Design review of an antibody Fv against an Hpt domain-containing protein

The target is an Hpt domain-containing protein from Eubacteriales, possibly a single domain of the full protein. The site is a mostly helical surface rich in acidic and basic side chains.

Target sequence: MNLRECYAAAAADYDDVMRRFMSENRVDRFLTMFLRDGSFELLCSAMDAGDYQDAFRAVHTIKGISMNLSLNALRDACIELTENLRAGTPDDRTQPCFDRVREEYHRTRAAIRSHLN

Starting Fv: VH: DVQLQESGPSLVKPSQTLSLTCSVTGDSIIYDRWSWIRKFPGNRLEYMGYVGYKGRTHYNPSLKSRISITRDTSKNQYYLDLNSVTTEDTATYYCANYYGEYWGQGTLVTVSA VL: DIVLTQSPATLSVTPGNSVSLSCRASQSIGQNLHWYQQKSHESPRLLIKYASRLESGIPSRFRGRGRGTRFRLSINSVETEDFGMYFCQQSRGKHLTFGGGTKLEIK

Predicted starting complex, target first:
């Protein structure tokens, strides 16, 4: 799938990312870096261990990357979990918020892999 | 398309170890937690445990002296070992991801002399 | 252990009618309650997660509600493909548990 189709599949903003980078080759290089980034694995490990300070730092990193690449669905999910974890203690919304990040990350990752292969 | 497939023996003798493999295709197992669940005759489901991120495990307390769940990320597989089985361990065994989105077809294991 | 009690144990219904299934937790689990369907000779199928979030690909006639200790699964206008077992499952702690199930059968 081409880059525009990739962004549509990820519920992301193709026009915004192209305004920022001006080149599909540049976007492709940053999408490759996104696939190599370990922050999602760190987030998952921290959430499983109950280490919510590390979870906060990991999802905050994913949020920043997703904002820079205009990956809007993933960004929005990360914002929700970041705000939930900012208080320092989990509540009954923490796991649902994390599950939405997990879902959007997998959708986004699958779209990017399909595009770059 | 994540897919799961159980494999292993269908008949195990009492006191032996029940060993099953779940083969996962379509994505790497490093991105999720991976469970074993069993269904007894009479349609009762029992959650047995999971192996998760960095290989961390959690087991059903009623099984924790007998159960081991491990994974091999290079083969994209994870495993169930249940020691010292009895006829009460006769069940259909399922592999599934923790969130219940993907399930294997299930494998009936009969424990009988 | 968090005990989930499902009621009724069996529910007989004519296709086209609507039903509601109950799941009660022995302690508060927030929204950490999920619903599965299992038909004969099939694997369980996730219908609803976190009490009310409909899983992708599940028909909109399925609807979940509840928080804390009381949860319900509704099926509007039951179809013949809906008959089978329904299980609730909680994920509040690391030790997950299932309810005893409700059998939905044709009247």
């Amino acid at each position: 799938m081409n880059l525009r189709e990739c962004y549509a599949a990820a519920a992301a903003d193709y026009d915004d990312v192209m305004r920022r980078f001006m080149s599909e080759n540049r976007v492709d290089r940053f999408l490759t870096m996104f696939l190599r980034d370990g922050s999602f694995e760190l987030l998952c490990s921290a959430m499983d261990a109950g280490d919510y300070q590390d979870a906060f730092r990991a999802v905050h990193t994913i949020k920043g990357i997703s904002m820079n690449l205009s990956l809007n669905a993933l960004r929005d999910a990360c914002i929700e979990l970041t705000e939930n974890l900012r208080a320092g203690t989990p509540d009954d919304r923490t796991q649902p918020c994390f599950d939405r990040v997990r879902e959007e990350y997998h959708r986004t990752r699958a779209a990017i892999r399909s595009h770059l292969n | 398309d994540v897919q799961l497939q159980e494999s292993g023996p269908s008949l195990v003798k009492p006191s032996q170890t029940l060993s099953l493999t779940c083969s996962v295709t379509g994505d790497s197992i490093i991105y999720d937690r991976w469970s074993w669940i069993r269904k007894f005759p009479g349609n009762r489901l029992e959650y047995m445990g999971y192996v998760g991120y960095k290989g961390r495990t959690h087991y059903n307390p009623s099984l924790k002296s007998r159960i081991s769940i491990t994974r091999d990320t290079s083969k994209n597989q994870y495993y169930l070992d249940l020691n010292s089985v009895t006829t009460e361990d006769t069940a259909t065994y399922y592999c599934a991801n923790y969130y219940g989105e993907y399930w294997g077809q299930g494998t009936l294991v009969t424990v009988s002399a | 252990d968090i005990v989930l009690t499902q009621s009724p144990a069996t529910l007989s219904v004519t296709p086209g009618n609507s039903v509601s299934l109950s799941c009660r937790a022995s302690q508060s689990i927030g929204q950490n309650l999920h619903w599965y369907q299992q038909k004969s000779h099939e694997s369980p199928r996730l219908l609803i997660k976190y009490a009310s979030r409909l899983e992708s690909g599940i028909p909109s006639r399925f609807r979940g509600r509840g928080r804390g200790t009381r949860f319900r699964l509704s099926i509007n206008s039951v179809e013949t493909e809906d008959f089978g077992m329904y299980f609730c499952q909680q994920s509040r702690g690391k030790h997950l548990t299932f309810g005893g199930g409700t059998k939905l059968e044709i009247k």

All structures and outcomes here come from computational prediction, and none has been tested experimentally. Residues are numbered sequentially along each chain, without an antibody numbering scheme.

In the starting model, the heavy chain covers target F40, C44, S45 and D48 and reaches target R102, R109 and R113. The light chain lies mainly along target D92 to E103. Each design is compared with the baseline, the best design so far, which begins as the starting Fv.

Heavy-chain R56K with light-chain R53E+K94G is predicted to be strongly deleterious. In the baseline, heavy-chain R56 and light-chain K94 engage target D48, while light-chain R53 forms salt bridges with target D99 and E103. Glutamate would plausibly repel those acids, but the design has no reliable pose, and the mutations cannot be judged separately.

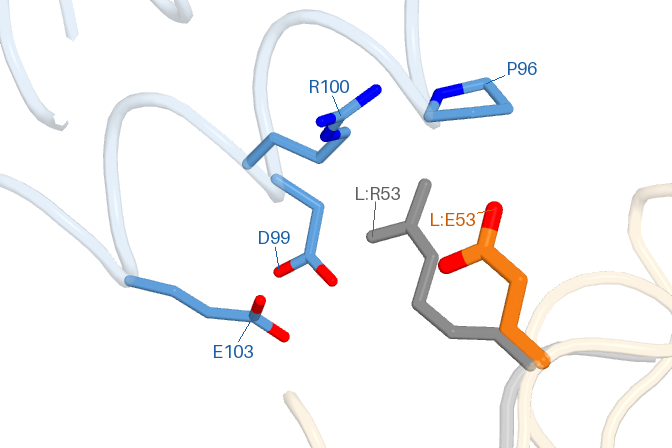
Light-chain R53E on the baseline pose near target D99 and E103, with the old side chain gray, the new one orange and target residues blue. Here and below, any dashes link polar atoms that lie close in one sampled model; only those that persist from model to model count as bonds in the text.

Heavy-chain Y53T with light-chain K49H+Y50M is also predicted to be highly deleterious. Heavy-chain Y53 rests against target C44, S45 and D48, light-chain Y50 covers target Q95, P96 and D99, and light-chain K49 pairs with target D99 and E103. The new contacts are uncertain, though both aromatic packing and charge pairing probably suffer.

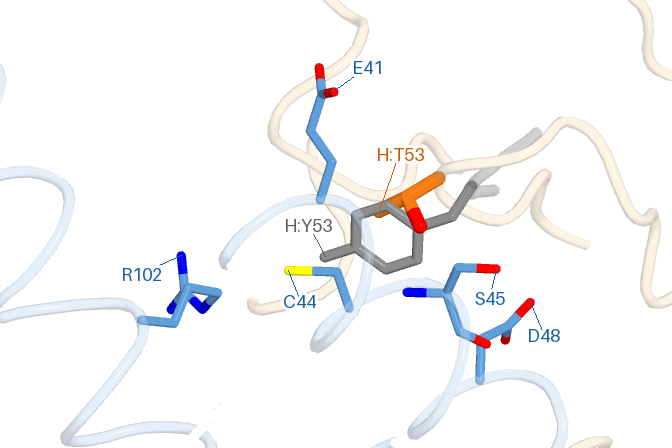
Heavy-chain Y53T overlaid on the baseline pose beside target C44, S45 and D48.

On its own, light-chain Y50L is predicted to be strongly deleterious. Leucine remains hydrophobic, yet the Fv no longer docks convincingly. This suggests that the surface around target P96 favors tyrosine's broad ring, its hydroxyl or both.

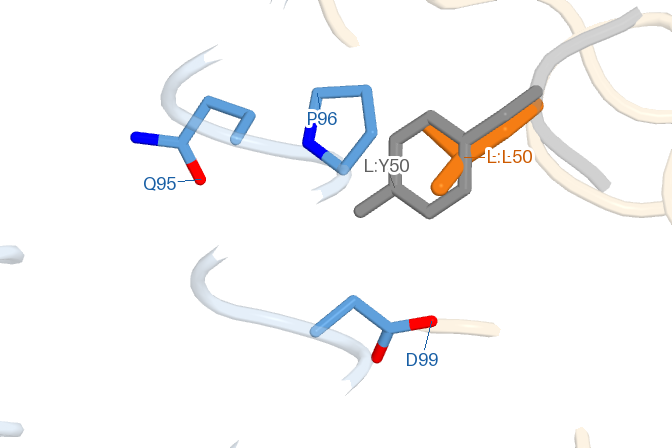
Light-chain Y50L placed on the baseline pose against target Q95, P96 and D99.

For light-chain G30Y+R53Y, the predicted effect is severely deleterious. Light-chain R53Y removes the charge facing target D99 and E103, and light-chain G30Y adds bulk where glycine only grazes target D92. Either could matter, and no dependable pose distinguishes them.

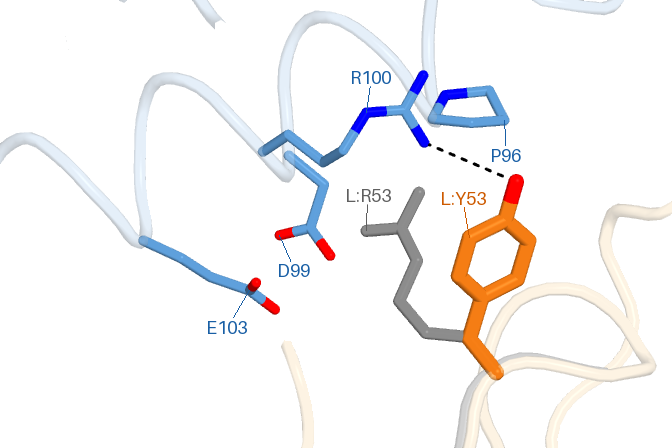
Light-chain R53Y beside target D99, R100 and E103.

Heavy-chain Y53F+Y99F is predicted to be strongly deleterious. The baseline tyrosines lie against the target C44 patch and target D99 and R102, respectively. Phenylalanine removes only their hydroxyls, so these packing contacts do not explain why the pose becomes uncertain.

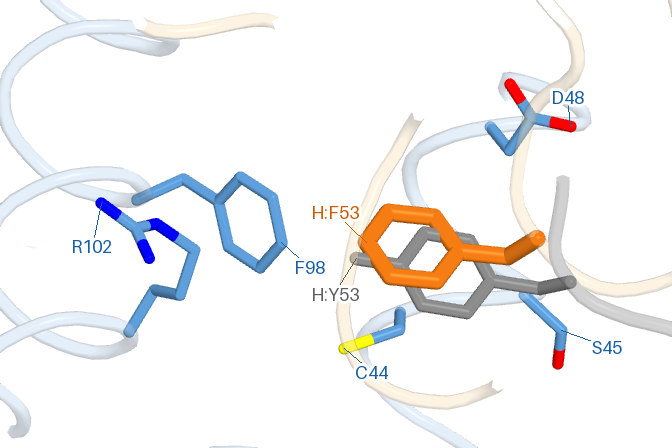
Heavy-chain Y53F near target C44, S45 and D48.

Combining heavy-chain Y31E+N97H with light-chain Y50N is predicted to be highly deleterious. Heavy-chain Y31 lies against target F40, H106 and R109, while heavy-chain N97 has little contact with target R102. The replacements cannot be placed reliably, but losing light-chain Y50 could be enough, given the leucine result.

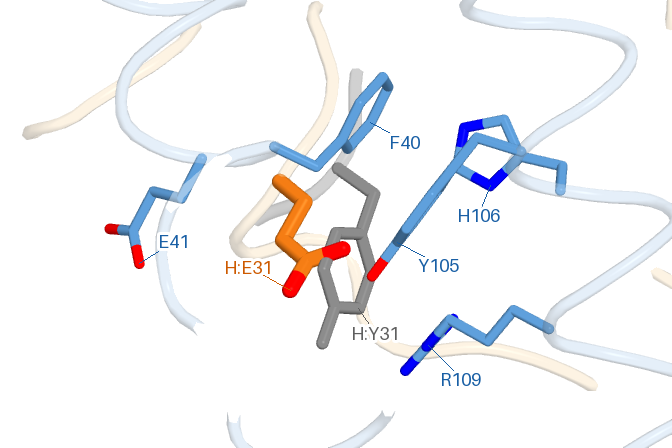
Heavy-chain Y31E among target F40, H106 and R109.

The prediction for heavy-chain Y50H with light-chain R53K is again strongly deleterious. Histidine may not reach target D48, to which heavy-chain Y50 hydrogen-bonds. Lysine keeps the charge of light-chain R53 but lacks its flat guanidinium group. Without a trustworthy pose, both explanations are tentative.

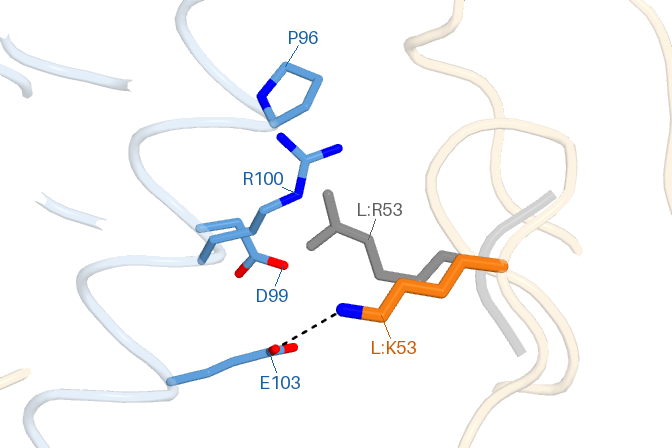
Light-chain R53K near target D99, R100 and E103.

Heavy-chain Y31L with light-chain Q31M+N32H is predicted to be strongly beneficial. Heavy-chain L31 keeps the packing against target F40 and R109 while giving up target H106, and heavy-chain G26 gains a backbone hydrogen bond to target R113. The old light-chain residues only skim target D92 and Q95. Now light-chain M31 makes a backbone hydrogen bond to target D92 and rests on target P96, while light-chain H32 hydrogen-bonds to target D92 and lies against target Q95. A closer fit at both ends of the site may explain the gain, though no mutation can be credited alone. All three enter the baseline.

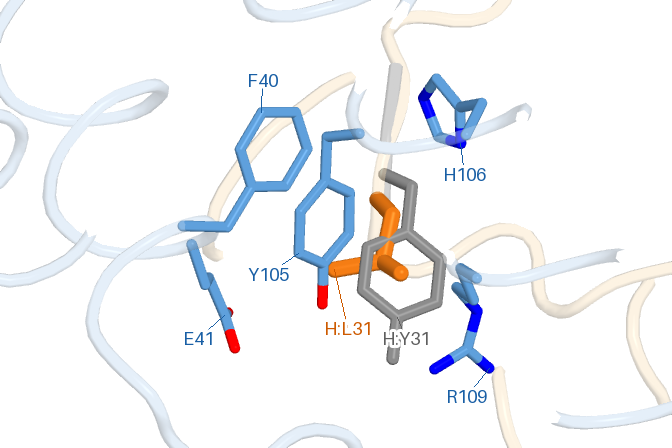
Heavy-chain Y31L beside target F40, H106 and R109.

Against this new baseline, heavy-chain Y53K+Y99E is predicted to be severely deleterious. The new charges might seem to complement target D48 and R102, but no credible pose emerges. Flexible charged side chains may be poor substitutes for the rings that pack there.

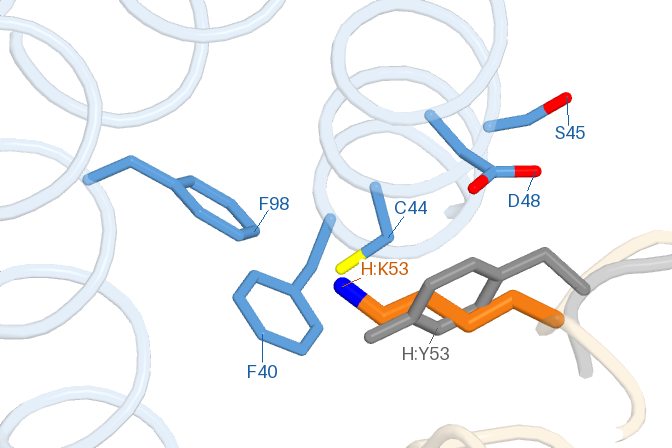
Heavy-chain Y53K superimposed on the baseline pose near target C44, S45 and D48.

Heavy-chain R56K+Y99K with light-chain K94R is predicted to be strongly deleterious. Heavy-chain K56 hardly reaches target D48, losing the arginine's salt bridge. Heavy-chain K99 still contacts target R102 but brings a positive charge beside it. Light-chain R94 gains a salt bridge to target D48 and a hydrogen bond to its backbone, apparently too little to compensate.

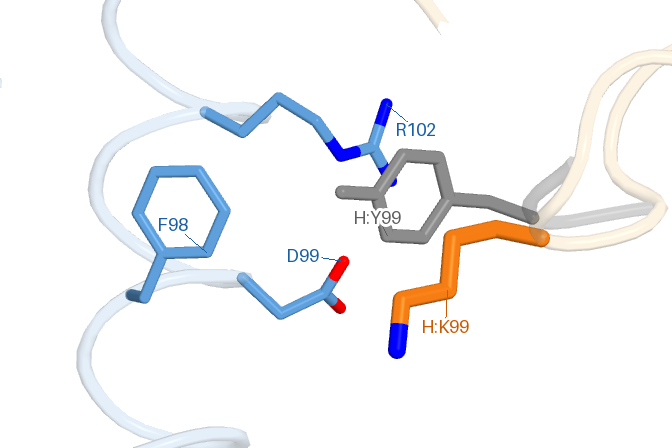
Heavy-chain Y99K next to target F98, D99 and R102.

The single mutation light-chain R53I is predicted to be highly deleterious. Arginine hydrogen-bonds to the backbone of target P96, pairs with target D99 and lies along target R100, whereas isoleucine makes no lasting contact. Light-chain K49 no longer sits close to the like charge of target R102, but the loss of arginine's reach and polar head seems to dominate.

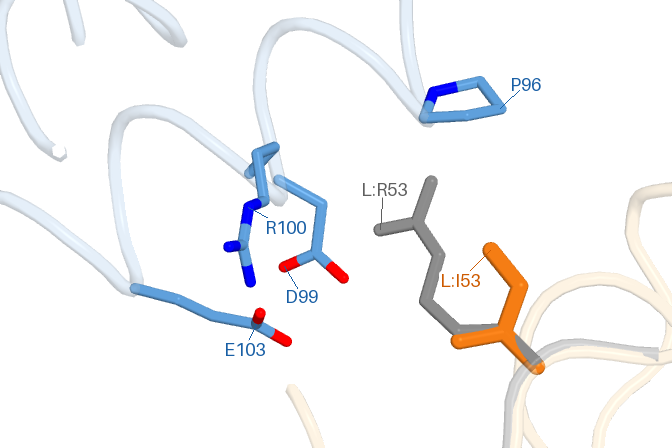
Light-chain R53I with target P96, D99 and R100.

A strongly deleterious effect is predicted for heavy-chain R33G+Y50P with light-chain R53Y. The heavy-chain mutations remove side chains that bond to target D48, and proline may distort the local backbone. The light chain also loses its arginine at target D99. The resulting pose is unresolved.

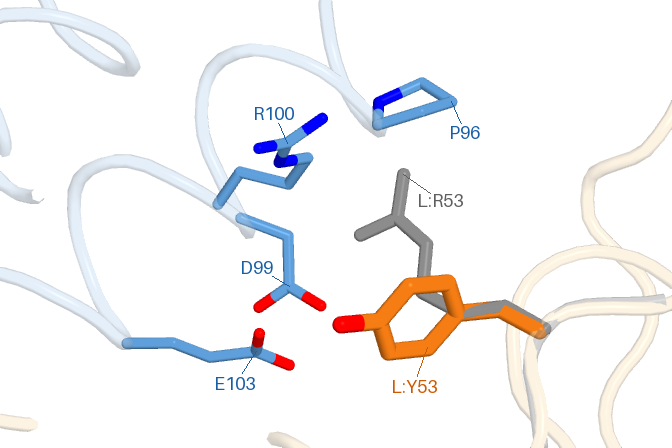
Light-chain R53Y laid over the baseline pose near target P96, D99 and R100.

Heavy-chain D27S+Y99G is predicted to be severely deleterious. Heavy-chain D27 forms salt bridges with target R109 and R113, and heavy-chain Y99 leans on target R102. Removing both the charge and the ring probably weakens the hold on this basic stretch, although the new contacts are unknown.

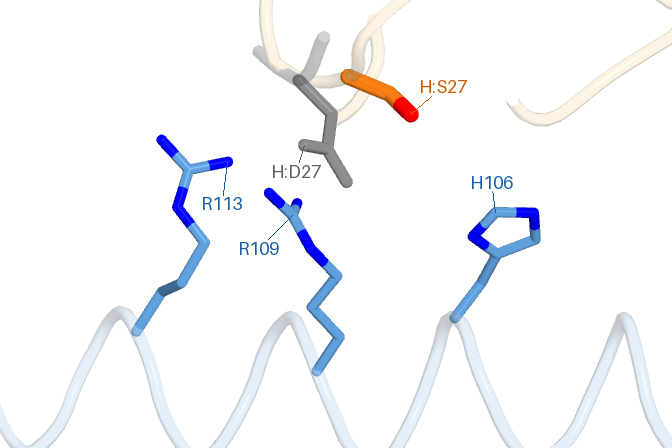
Heavy-chain D27S near target H106, R109 and R113.

Heavy-chain R33L+K54F is likewise predicted to be strongly deleterious. Leucine cannot replace the salt bridge from heavy-chain R33 to target D48, and phenylalanine adds a hydrophobic ring where heavy-chain K54 just brushes target S45. The docking is too uncertain to show which matters more.

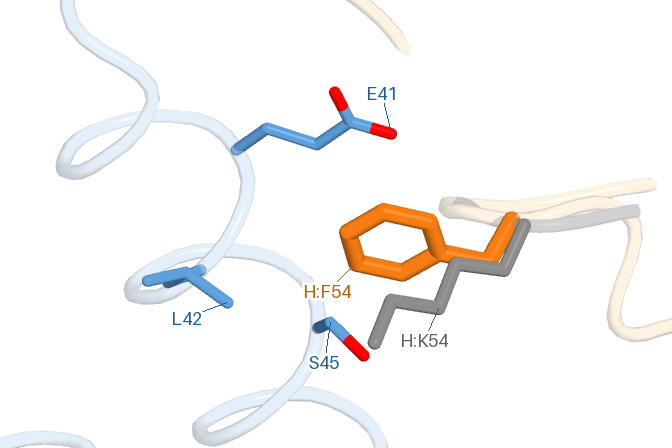
Heavy-chain K54F set on the baseline pose beside target E41, L42 and S45.

Light-chain E55R is predicted to be beneficial. The glutamate sits close to target E103, another acid, while the arginine makes no persistent target contact. The gain therefore probably reflects relief of repulsion or a better local charge balance. This mutation is carried forward.

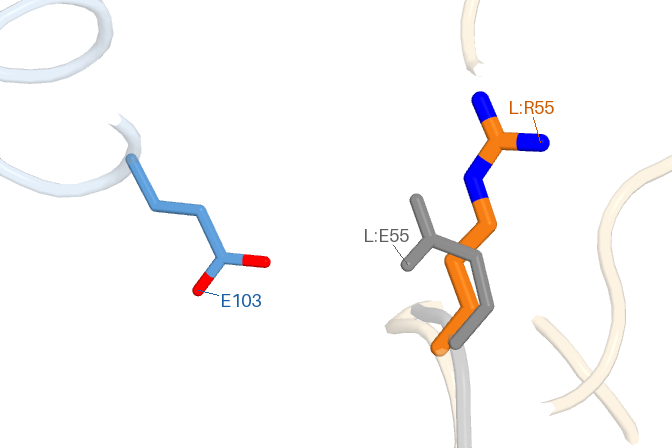
Light-chain E55R and target E103.

For heavy-chain R56F+Y99L with light-chain K94A, the prediction is highly deleterious. Heavy-chain F56 and light-chain A94 lose their predecessors' bonds to target D48, and heavy-chain L99 trades packing on target R102 for a glancing contact with target D99. The Fv shifts, and heavy-chain Y50 also loses its hydrogen bond to target D48, suggesting that the original residues together help set the orientation.

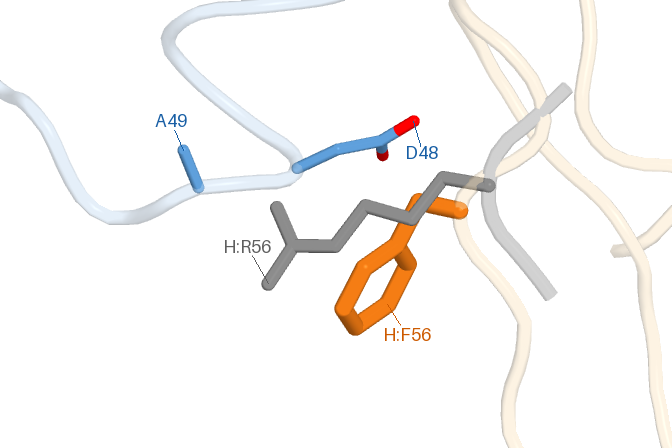
Heavy-chain R56F near target D48 and A49.

Heavy-chain R33K with light-chain G30S is predicted to be beneficial. Lysine preserves the salt bridge to target D48, and serine adds a hydrogen bond to target D92 where glycine made little contact. However, heavy-chain Y50 loses its hydrogen bond to target D48, and light-chain M31 and H32 lose theirs to target D92, so the contacts do not fully explain the gain. Both mutations join the baseline.

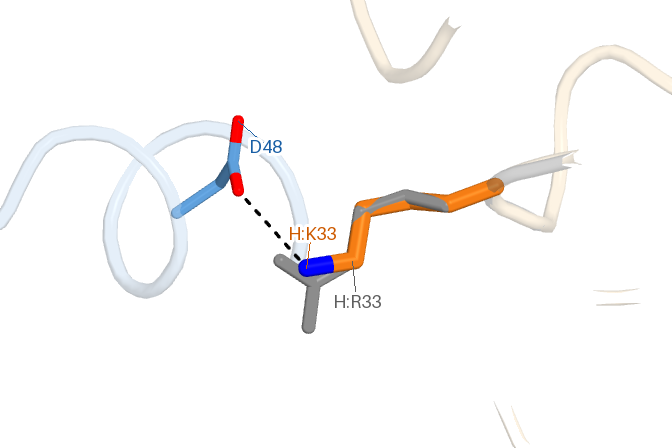
Heavy-chain R33K beside target D48.

Heavy-chain H58F+E101D is predicted to be neutral. Neither residue at heavy-chain position 58 contacts the target consistently. Heavy-chain D101 keeps the salt bridge to target R102 without glutamate's close approach to target D99, and light-chain H32 gains packing on target P96. These changes bring no clear advantage, and the baseline stays.

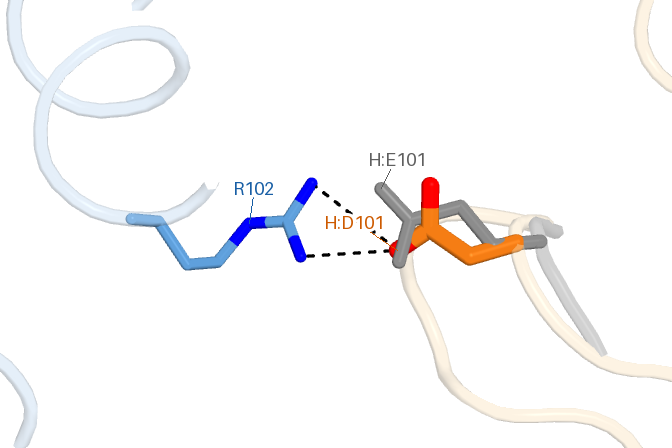
Heavy-chain E101D beside target R102.

The best design carries heavy-chain Y31L+R33K and light-chain G30S+Q31M+N32H+E55R. It is predicted to be far better than the starting Fv, and its interface is modelled with confidence.

Final Fv: VH: DVQLQESGPSLVKPSQTLSLTCSVTGDSIILDKWSWIRKFPGNRLEYMGYVGYKGRTHYNPSLKSRISITRDTSKNQYYLDLNSVTTEDTATYYCANYYGEYWGQGTLVTVSA VL: DIVLTQSPATLSVTPGNSVSLSCRASQSISMHLHWYQQKSHESPRLLIKYASRLRSGIPSRFRGRGRGTRFRLSINSVETEDFGMYFCQQSRGKHLTFGGGTKLEIK

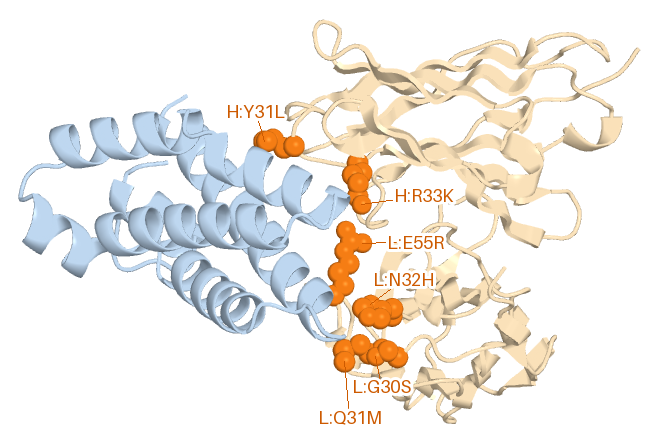
The final complex, with the target pale blue, the Fv pale orange and side chains that differ from the start as orange spheres.

The predictions favor a binder that matches this target's charges patch by patch. Heavy-chain K33 and R56 meet target D48, light-chain K49 and R53 serve the acidic patch at target D99 and E103, and light-chain R67 pairs with target D92. Acids suit the basic patches, with heavy-chain D27 at target R109 and R113 and either glutamate or aspartate at heavy-chain position 101 facing target R102.

For packing, the predictions favor keeping tyrosine at light-chain position 50 and heavy-chain positions 53 and 99. At the edges they support heavy-chain L31 against target R109, and a small hydrogen-bond donor, light-chain S30, followed by light-chain M31 and H32 over target D92, Q95 and P96. Single mutations support the preferences at light-chain positions 50, 53 and 55, while the others rest on combined mutations or modelled contacts.

The predictions argue against an acid at light-chain position 55, against replacing light-chain R53 or the packing tyrosines, and against stripping target D48 of its basic partners. Even arginine-to-lysine mutations need judging by position, since one accompanies a predicted gain at heavy-chain position 33, while those at heavy-chain position 56 and light-chain position 53 appear only in designs predicted to be strongly deleterious.